The target is a phage tail assembly protein from Campylobacterales.

Target sequence: MKKIELSNGKTVEMREPKVKDVRAVSFEKNEEERTYLLISNLTGISNDELNELSFKDFRKLDKELQGFF

Starting binder sequence: DDDDDDDDDDDDEIIDELVDEFEDEVKKEIANNGGAAILASEANEEILQKIGEKVLSKFLARHGSDLSDRLKRKLEVSMKKAIRFVRRKLRAKQ

Folding the sequences together gives this model.
């Protein structure tokens, strides 16, 4: 599990993705939408909350996710 | 082949600057006169792409002589991702 500090003052915990996490979002054919869903599932951030982030903060979460693969 | 071995941590700083400028410009467009057109348009991506092209072009003009071709490609990719992220955000608010 990683702790990620966002520029908005929140701390987000991202758990390590497993194969079943990737499979759970495989119904979504758009790769970027799969990434959004995966980040949401691993951090517990709702889609609404994820959408309220700056793209810079989203990029930080995306970068930490990519570091697991 | 290990084509990734040229990664530079300074890239993130430059990319973050670009995407901040993009989001600021989108916020200005919404606040000033374009918010209803962006929110109501089925072609939100096209409108956002035009804003992104303008922001990227201005950014490259300001920084362009210092940017490698590799970093320019990263900036282009990141702008496309930022456009899609903002489009998703705007559609969720409808």
């Amino acid at each position: 599990m990683k702790k990620i500090e966002l520029s908005n003052g929140k701390t987000v915990e991202m758990r390590e993705p497993k194969v079943k996490d990737v499979r759970a979002v495989s119904f979504e054919k758009n790769e970027e939408e799969r990434t959004y869903l995966l980040i949401s599932n691993l951090t517990g951030i709702s889609n609404d909350e994820l959408n309220e982030l700056s793209f810079k903060d989203f990029r930080k979460l995306d970068k930490e996710l990519q570091g697991f693969f | 082949d290990d084509d990734d071995d040229d990664d530079d941590d300074d890239d993130d700083e430059i990319i973050d600057e670009l995407v901040d400028e993009f989001e600021d410009e989108v916020k200005k467009e919404i606040a000033n006169n374009g918010g209803a057109a962006i929110l109501a348009s089925e072609a939100n991506e096209e409108i956002l792409q035009k804003i992104g092209e303008k922001v990227l072009s201005k950014f490259l003009a300001r920084h362009g002589s210092d940017l490698s071709d590799r970093l320019k490609r990263k900036l282009e990719v990141s702008m496309k991702k930022a456009i899609r992220f903002v489009r998703r955000k705007l559609r969720a608010k409808q």

All structures and outcomes described here were predicted by computation, and none was measured in an experiment.

## Round 1: positions 19, 81 and 84

The starting binder, as the first parent, received Val19Leu, Lys81Tyr and Arg84Leu. Val19, in its first helix, rested against target Phe55 and Lys56. In its fourth helix, Lys81 touched the same phenylalanine and Arg84 formed a salt bridge with target Glu32.

Predicted binding after these substitutions was far worse than the parent's. The variant could not be placed reliably on the target. Crowding around target Phe55 or the loss of the salt bridge may have contributed.

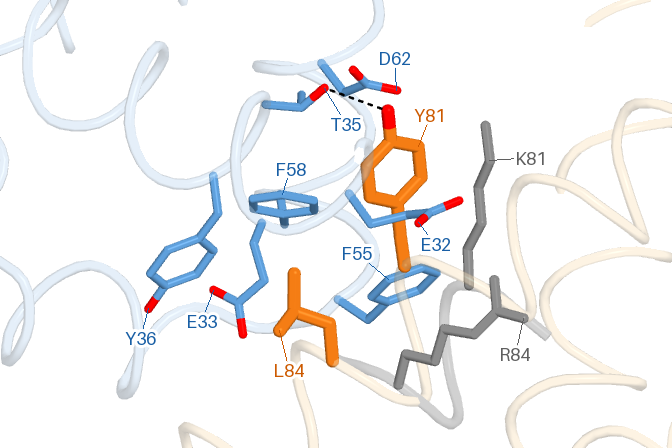
Lys81Tyr and Arg84Leu near target Glu32, Phe55 and Asp62, with old side chains gray, new ones orange and target residues blue. Only one of the repeated predictions is pictured each time, with dashes for its possible hydrogen bonds; the description keeps to bonds found in a majority of the models.

## Round 2: positions 23, 89 and 92

Next came Glu23Asn, Lys89Pro and Ala92Met. Binder Glu23 hydrogen-bonded to the target backbone at Phe55, and binder Lys89 did so at Asn51 and Leu53. Binder Ala92 only grazed target Asn51.

The target was predicted to find this variant a much looser partner, and no dependable complex emerged. Asparagine may be too short to replace the glutamate, while proline cannot donate hydrogen bonds and tends to disrupt helices.

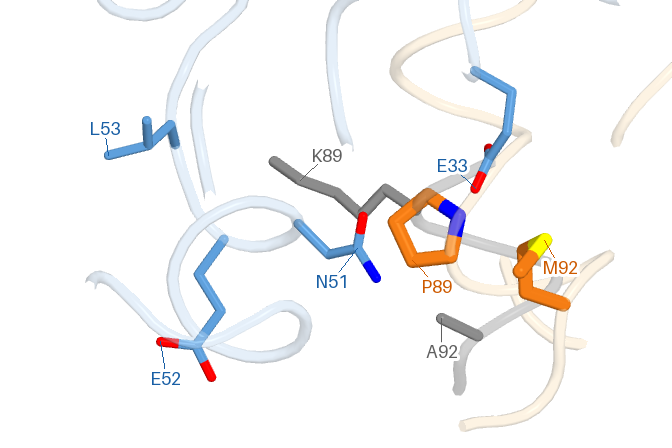
Lys89Pro and Ala92Met beside target Asn51, Glu52 and Leu53.

## Round 3: positions 12, 19 and 89

This round combined Asp12Glu, Val19Gln and Lys89Asn. Binder Asp12 paired with target Arg59 and Lys63, binder Val19 touched target Phe55 and Lys56, and binder Lys89 reached target Asn51 through Leu53.

Predicted affinity decreased. The binder's Glu12 kept its salt bridges, but its Gln19 lost target Lys56 and its Asn89 held only target Asn51. The shorter reach at position 89 is a plausible cause, though it was not tested alone.

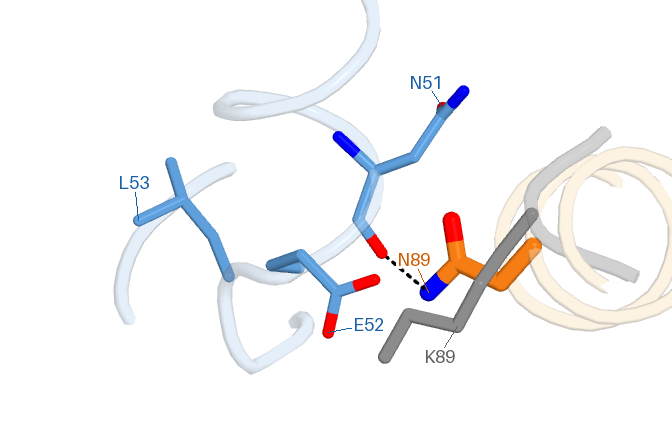
Lys89Asn with target Asn51, Glu52 and Leu53.

## Round 4: positions 16, 85, 88 and 89

The substitutions were Asp16Ala, Phe85Leu, Arg88Lys and Lys89Met. Binder Asp16 paired with target Arg59, and binder Phe85 nestled among target Tyr36, Leu53, Phe55 and Phe58. Binder Arg88 bridged to target Glu33 and hydrogen-bonded to target Asn47 and Asn51, while its neighbor Lys89 held the target backbone.

Computed binding fell far below the parent's, leaving the arrangement uncertain. Leucine probably filled the aromatic site less well, but several polar interactions were disturbed too.

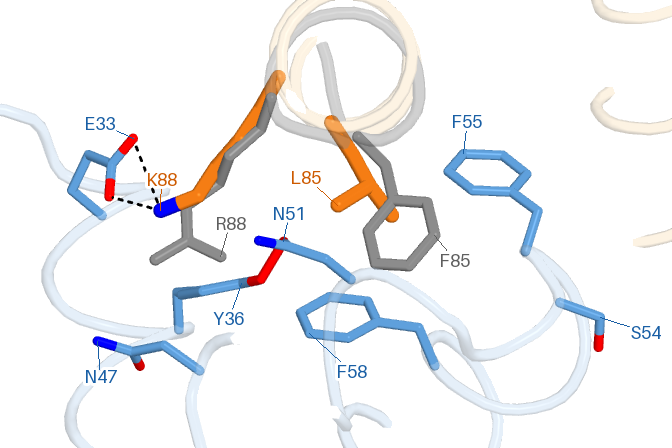
Phe85Leu and Arg88Lys among target Glu33, Tyr36, Asn51, Phe55 and Phe58.

## Round 5: positions 16, 78, 81 and 84

The binder took Asp16Tyr, Ser78Lys, Lys81Ser and Arg84Lys. Its Asp16 and Arg84 had paired with target Arg59 and Glu32, respectively. Its Lys81 had leaned on target Phe55, which its Ser78 only brushed.

The prediction was for a far looser partner, with no trustworthy placement. Removing an acid and adding a lysine near the target's basic residues may have spoiled the charge match.

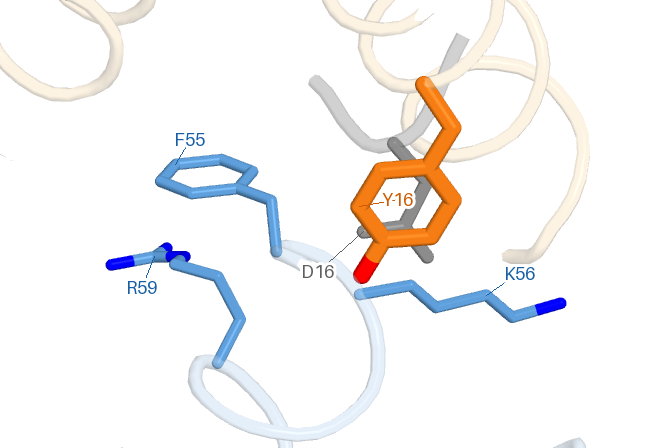
Asp16Tyr near target Phe55, Lys56 and Arg59.

## Round 6: positions 16, 23 and 81

Asp16Gln, Glu23Ile and Lys81Gly were made together. Binder Asp16 had engaged target Lys56 and Arg59, and binder Glu23 and Lys81 both met target Phe55.

Affinity was expected to decrease sharply, and the new contacts could not be assigned. Glutamine lacks the charge for a salt bridge, an isoleucine side chain cannot hydrogen-bond, and glycine destabilizes helices, so any of the three could have mattered.

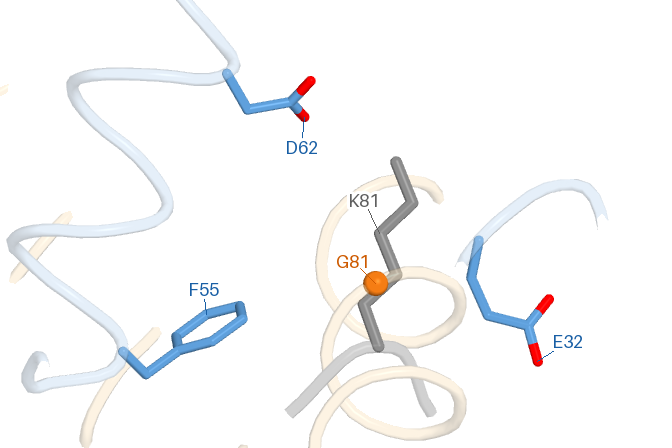
Lys81Gly with target Glu32, Phe55 and Asp62.

## Round 7: positions 1, 79 and 87

Asp1Ser altered the binder's amino terminus, and Met79Lys and Arg87Tyr its fourth helix. None of the old residues touched the target consistently.

Modelled binding was better than the parent's, and this variant became the new parent. Its Tyr87 just grazed target Glu33, and the binder shifted. Its Asp12 traded target Lys63 for Lys56, with which binder Asp16 and Val19 lost their packing. Binder Ile15 gained target Phe55, and binder Lys74 approached the like-charged target Arg59. These mixed changes do not clearly explain the gain.

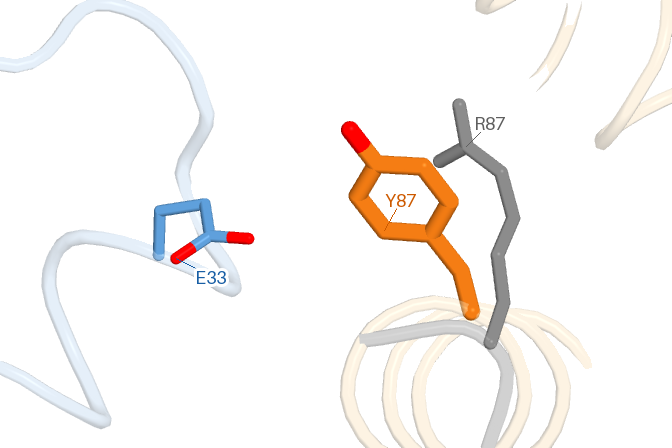
Arg87Tyr beside target Glu33.

## Round 8: positions 19, 44 and 81

The new parent received Val19Thr, Asn44Leu and Lys81Arg. Its Val19 and Lys81 touched target Phe55, with the lysine now also bridging to target Glu32 and Asp62. Its Asn44, in the third helix, had no lasting target contact.

The target was expected to find this a much looser partner. Yet binder Thr19 and Arg81 preserved those interactions, while binder Asp12 returned from target Lys56 to Lys63. The contacts offer little explanation, although binder Leu44, still off the interface, might have affected the fold.

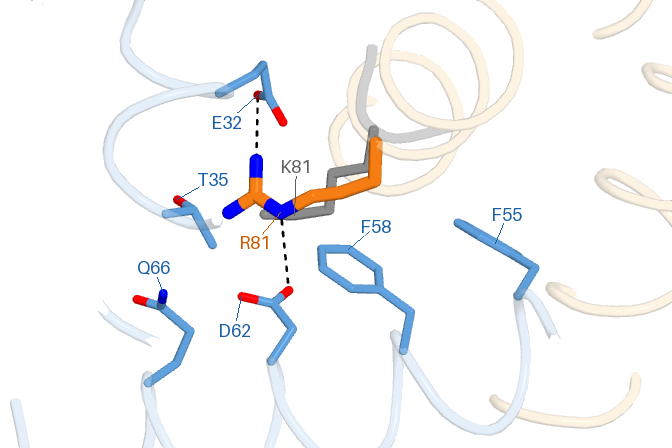
Lys81Arg among target Glu32, Phe55, Phe58 and Asp62.

## Round 9: positions 19, 78 and 81

Val19Thr and Lys81Arg were tried again, now with Ser78Glu. All three old binder residues bordered target Phe55, the serine only marginally.

Predicted affinity increased, and all three substitutions were carried forward. The binder shifted, with its Thr19 and Arg81 against target Phe55, the arginine paired with target Asp62, and its Asp16 regaining target Lys56 and Arg59. Binder Glu78 lightly touched target Phe55 and Arg59, and an acid near that arginine may have helped. However, this variant also differed from round 8 in keeping binder Asn44, so the credit remains uncertain.

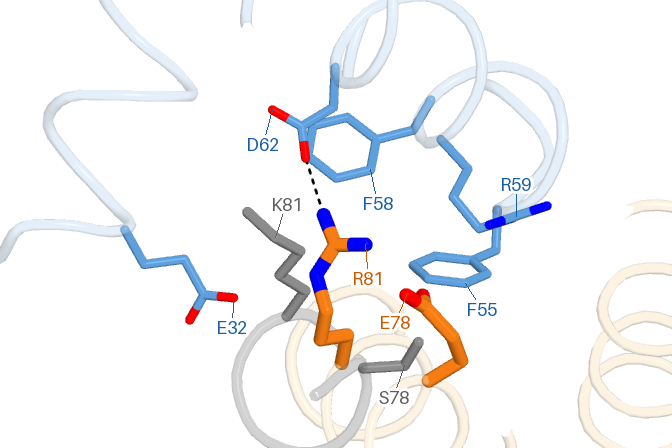
Lys81Arg and Ser78Glu near target Phe55, Arg59 and Asp62.

## Round 10: positions 15, 78, 84 and 85

This round brought Ile15Thr, Glu78Leu, Arg84Asp and Phe85Tyr. Binder Ile15 and, faintly, Glu78 touched target Arg59. Binder Arg84 paired with target Glu32, and binder Phe85 occupied the aromatic site.

Binding was predicted to be far worse than the parent's, and no reliable complex was found. The new aspartate probably repelled target Glu32, and a tyrosine hydroxyl may be costly to bury among nonpolar side chains.

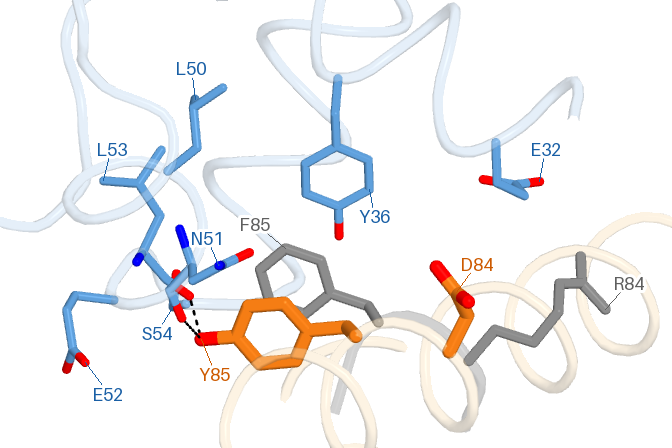
Phe85Tyr and Arg84Asp with target Glu32, Tyr36 and Leu53.

## Round 11: positions 15, 81 and 88

The substitutions were Ile15Tyr, Arg81Tyr and Arg88Met. Binder Ile15 lay against target Arg59, while binder Arg81 and Arg88 paired with target Asp62 and Glu33, respectively.

The variant was modelled as a far looser partner whose position was unresolved. Losing both arginines plausibly left those target acids without partners. Methionine can mimic an arginine's aliphatic stem, but not its charged, hydrogen-bonding tip.

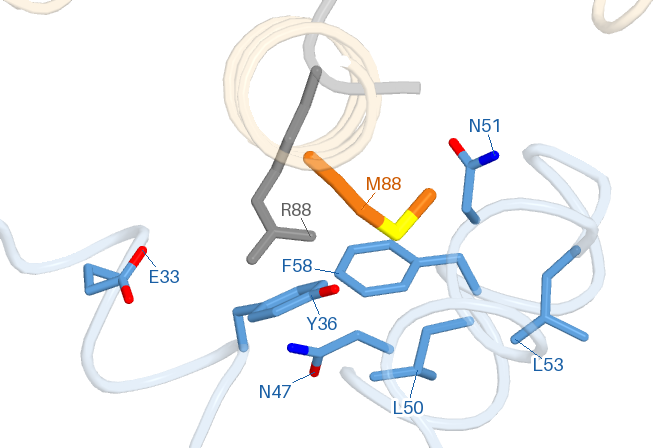
Arg88Met among target Glu33, Tyr36, Asn47 and Asn51.

## Round 12: positions 23, 78 and 89

Glu23Thr, Glu78Gln and Lys89Asp followed. Binder Glu23 and Lys89 hydrogen-bonded to the target backbone at Phe55 and Leu53, respectively, and binder Glu78 skimmed target Phe55 and Arg59.

Computed affinity decreased steeply. Binder Thr23 touched target Phe55 without the hydrogen bond, binder Asp89 had no stable contact, and binder Asp12 and Ile15 let go of target Arg59. New contacts, including binder Asp20 with that arginine, apparently did not compensate. The lost backbone bonds, and perhaps repulsion from target Glu52, are likely reasons.

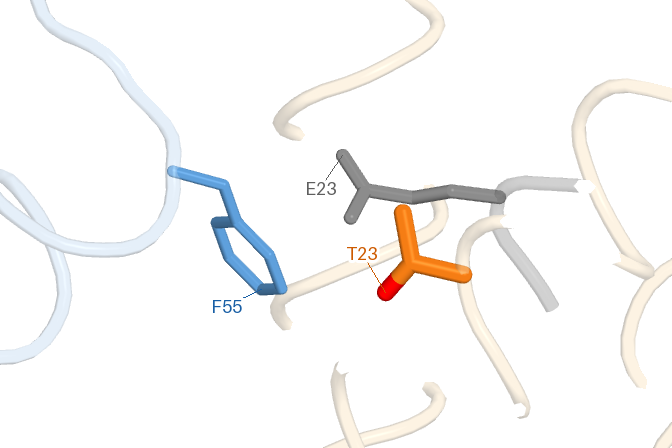
Glu23Thr beside target Phe55, with the old binder superimposed on the new pose.

## Round 13: positions 2, 10, 25 and 80

The binder received Asp2Leu in its opening loop, Asp10Glu and Glu25Arg in its first helix, and Lys80Gly in its fourth. None of the old residues held a persistent target contact.

Predicted binding was better than the parent's, so all four were kept. The new residues also stayed off the interface, leaving the gain unexplained by contacts. An indirect effect of overall charge or helix behavior is possible.

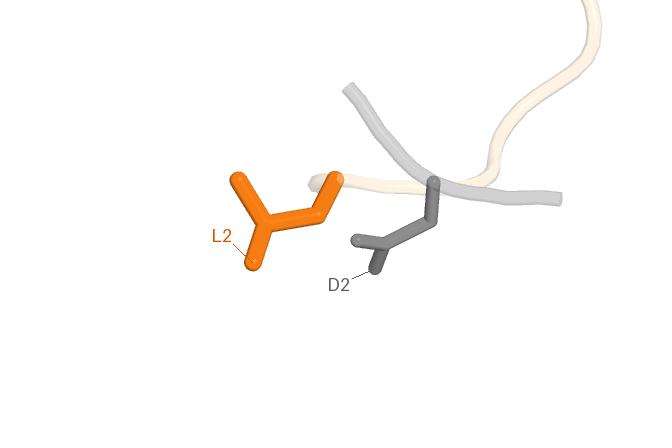
Asp2Leu, with the old binder superimposed on the new pose and no target residue near enough to draw.

## Round 14: positions 16, 20, 81 and 93

Asp16Ser, Asp20Glu, Arg81Leu and Lys93Leu replaced binder residues that formed salt bridges with target Arg59, Lys56, Asp62 and Glu52, in that order.

The target was predicted to find this a much looser partner. All those bridges disappeared, even at binder Glu20, which kept its charge. Binder Leu81 settled against target Glu32, Phe55, Phe58 and Asp62, but binder Glu23 lost target Phe55 and binder Arg84 lost its bridge to target Glu32. Added packing seemingly could not replace the polar network.

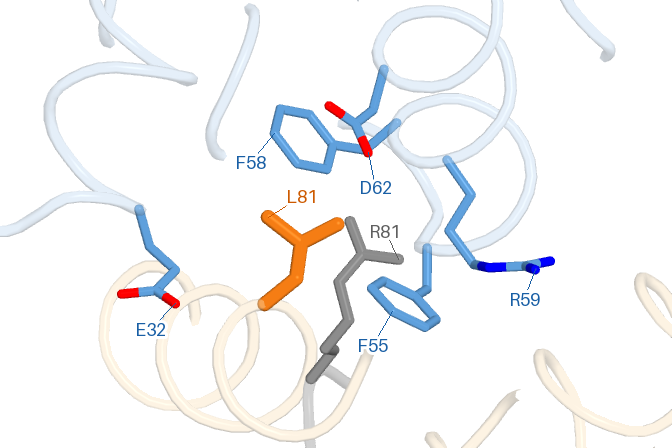
Arg81Leu among target Glu32, Phe55, Phe58 and Asp62.

## Round 15: positions 81, 85 and 88

Arg81Lys, Phe85Leu and Arg88Glu ran along one face of the binder's fourth helix. The old residues had engaged the target's Asp62, aromatic site and Glu33, respectively.

Computed binding was far worse than the parent's, with no credible docking geometry. Lysine had served at position 81 in earlier parents, so suspicion falls more on the smaller leucine and the charge reversal facing target Glu33.

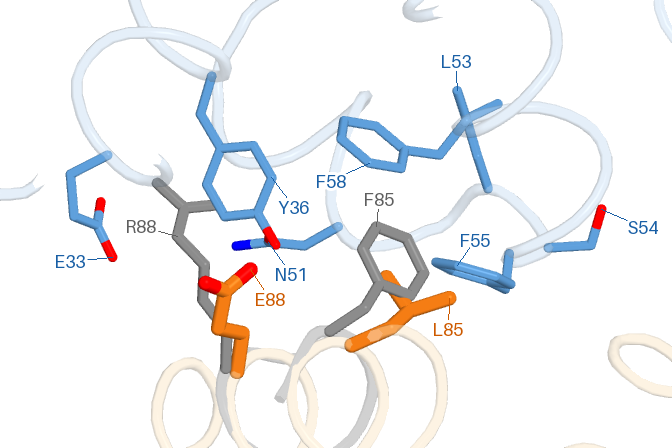
Phe85Leu and Arg88Glu near target Glu33, Tyr36 and Phe55, with the variant superimposed on the parent's pose.

## Round 16: positions 35, 81 and 93

This round combined Gly35Lys, Arg81Pro and Lys93Ala. Binder Gly35 sat in a loop off the interface, while binder Arg81 and Lys93 paired with target Asp62 and Glu52, respectively.

Affinity was expected to decrease greatly. Binder Pro81 only brushed target Glu32 and Phe55, and the other new residues made no consistent contact. Binder Asp12, Asp16 and Asp20 also lost salt bridges, suggesting that proline may have distorted the fourth helix and unsettled the wider interface.

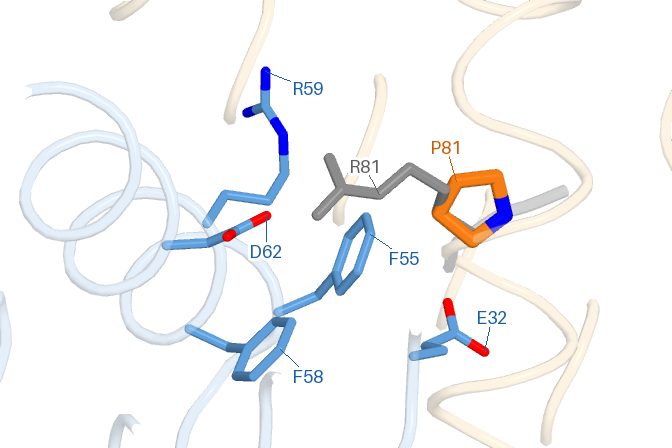
Arg81Pro with target Glu32, Phe55 and Asp62.

## Round 17: positions 11, 13 and 51

Asp11Glu and Glu13Lys changed the binder's first helix, and Ile51Thr its third. None of the old residues regularly met the target.

The prediction was for an essentially unchanged partner, and the parent was retained. The replacements made no steady contacts either, which probably explains why even a charge reversal was tolerated.

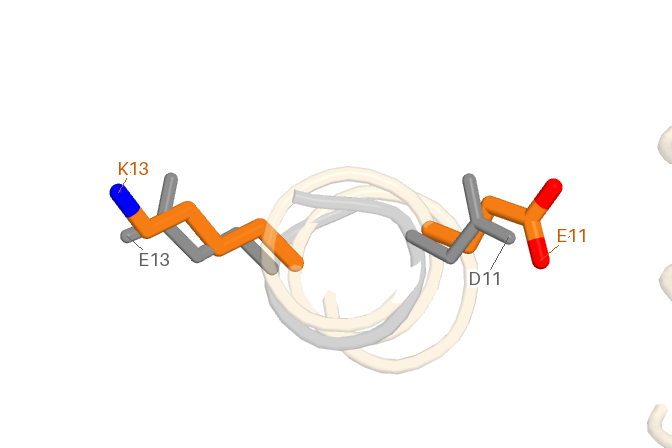
Asp11Glu and Glu13Lys, with no target residue close enough to show.

## Round 18: positions 7, 49 and 66

Asp7Gln fell in the binder's opening loop, and Gln49Asn and Asp66Lys in its third helix, all at positions without sustained target contact.

Predicted affinity stayed about the same, and the parent stood. The new residues remained off the interface. Binder Lys89 gained a hydrogen bond to the backbone of target Asn51, without evident benefit.

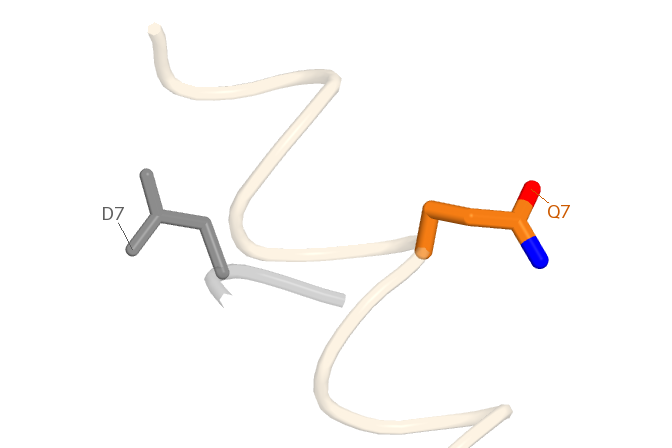
Asp7Gln, with the old binder superimposed on the new pose and no target residue within drawing range.

## What the predictions favor

The best design came from round 13 and was predicted to bind far better than the start, with a confidently modelled interface. It carried Asp1Ser, Asp2Leu, Asp10Glu, Val19Thr, Glu25Arg, Ser78Glu, Met79Lys, Lys80Gly, Lys81Arg and Arg87Tyr.

Final binder sequence: SLDDDDDDDEDDEIIDELTDEFEDRVKKEIANNGGAAILASEANEEILQKIGEKVLSKFLARHGSDLSDRLKRKLEVEKGRAIRFVYRKLRAKQ

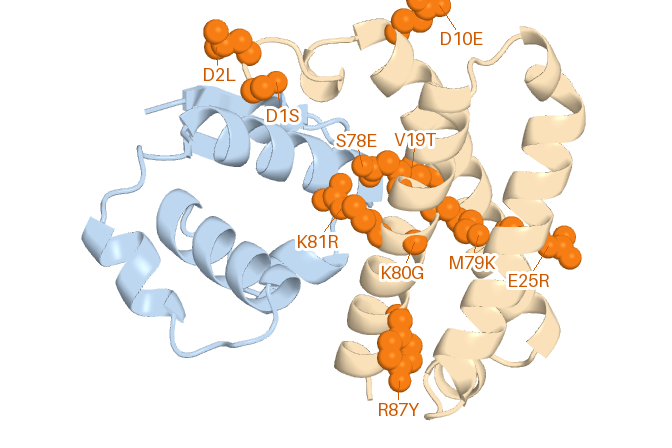
The whole final complex, with the target pale blue, the binder pale orange and side chains that differ from the start as orange spheres.

Because substitutions always came in groups, preferences at single positions are inferences. The predictions favor the binder's first and fourth helices meeting around target Phe55. Binder Phe85 fills the site lined by target Tyr36, Leu53, Phe55 and Phe58, supported by compact binder residues: alanine at 82 and threonine or valine at 19.

Around this core, they favor complementary charges. Binder acids at 12, 16, 20 and 78 face target Lys56, Arg59 and Lys63, with binder Ile15 resting on the arginine. Binder Arg81, Arg84, Arg88 and Lys93 answer target Asp62, Glu32, Glu33 and Glu52, respectively. The long polar side chains of binder Glu23 and Lys89 reach the target backbone.

The predictions disfavored combinations that replaced binder Phe85, shortened those backbone-binding side chains, neutralized or reversed interface charges, or put proline in the fourth helix. Positions off the interface are worth varying, since two of the three gains arose there, but every predicted improvement preserved the aromatic core and the charges around it.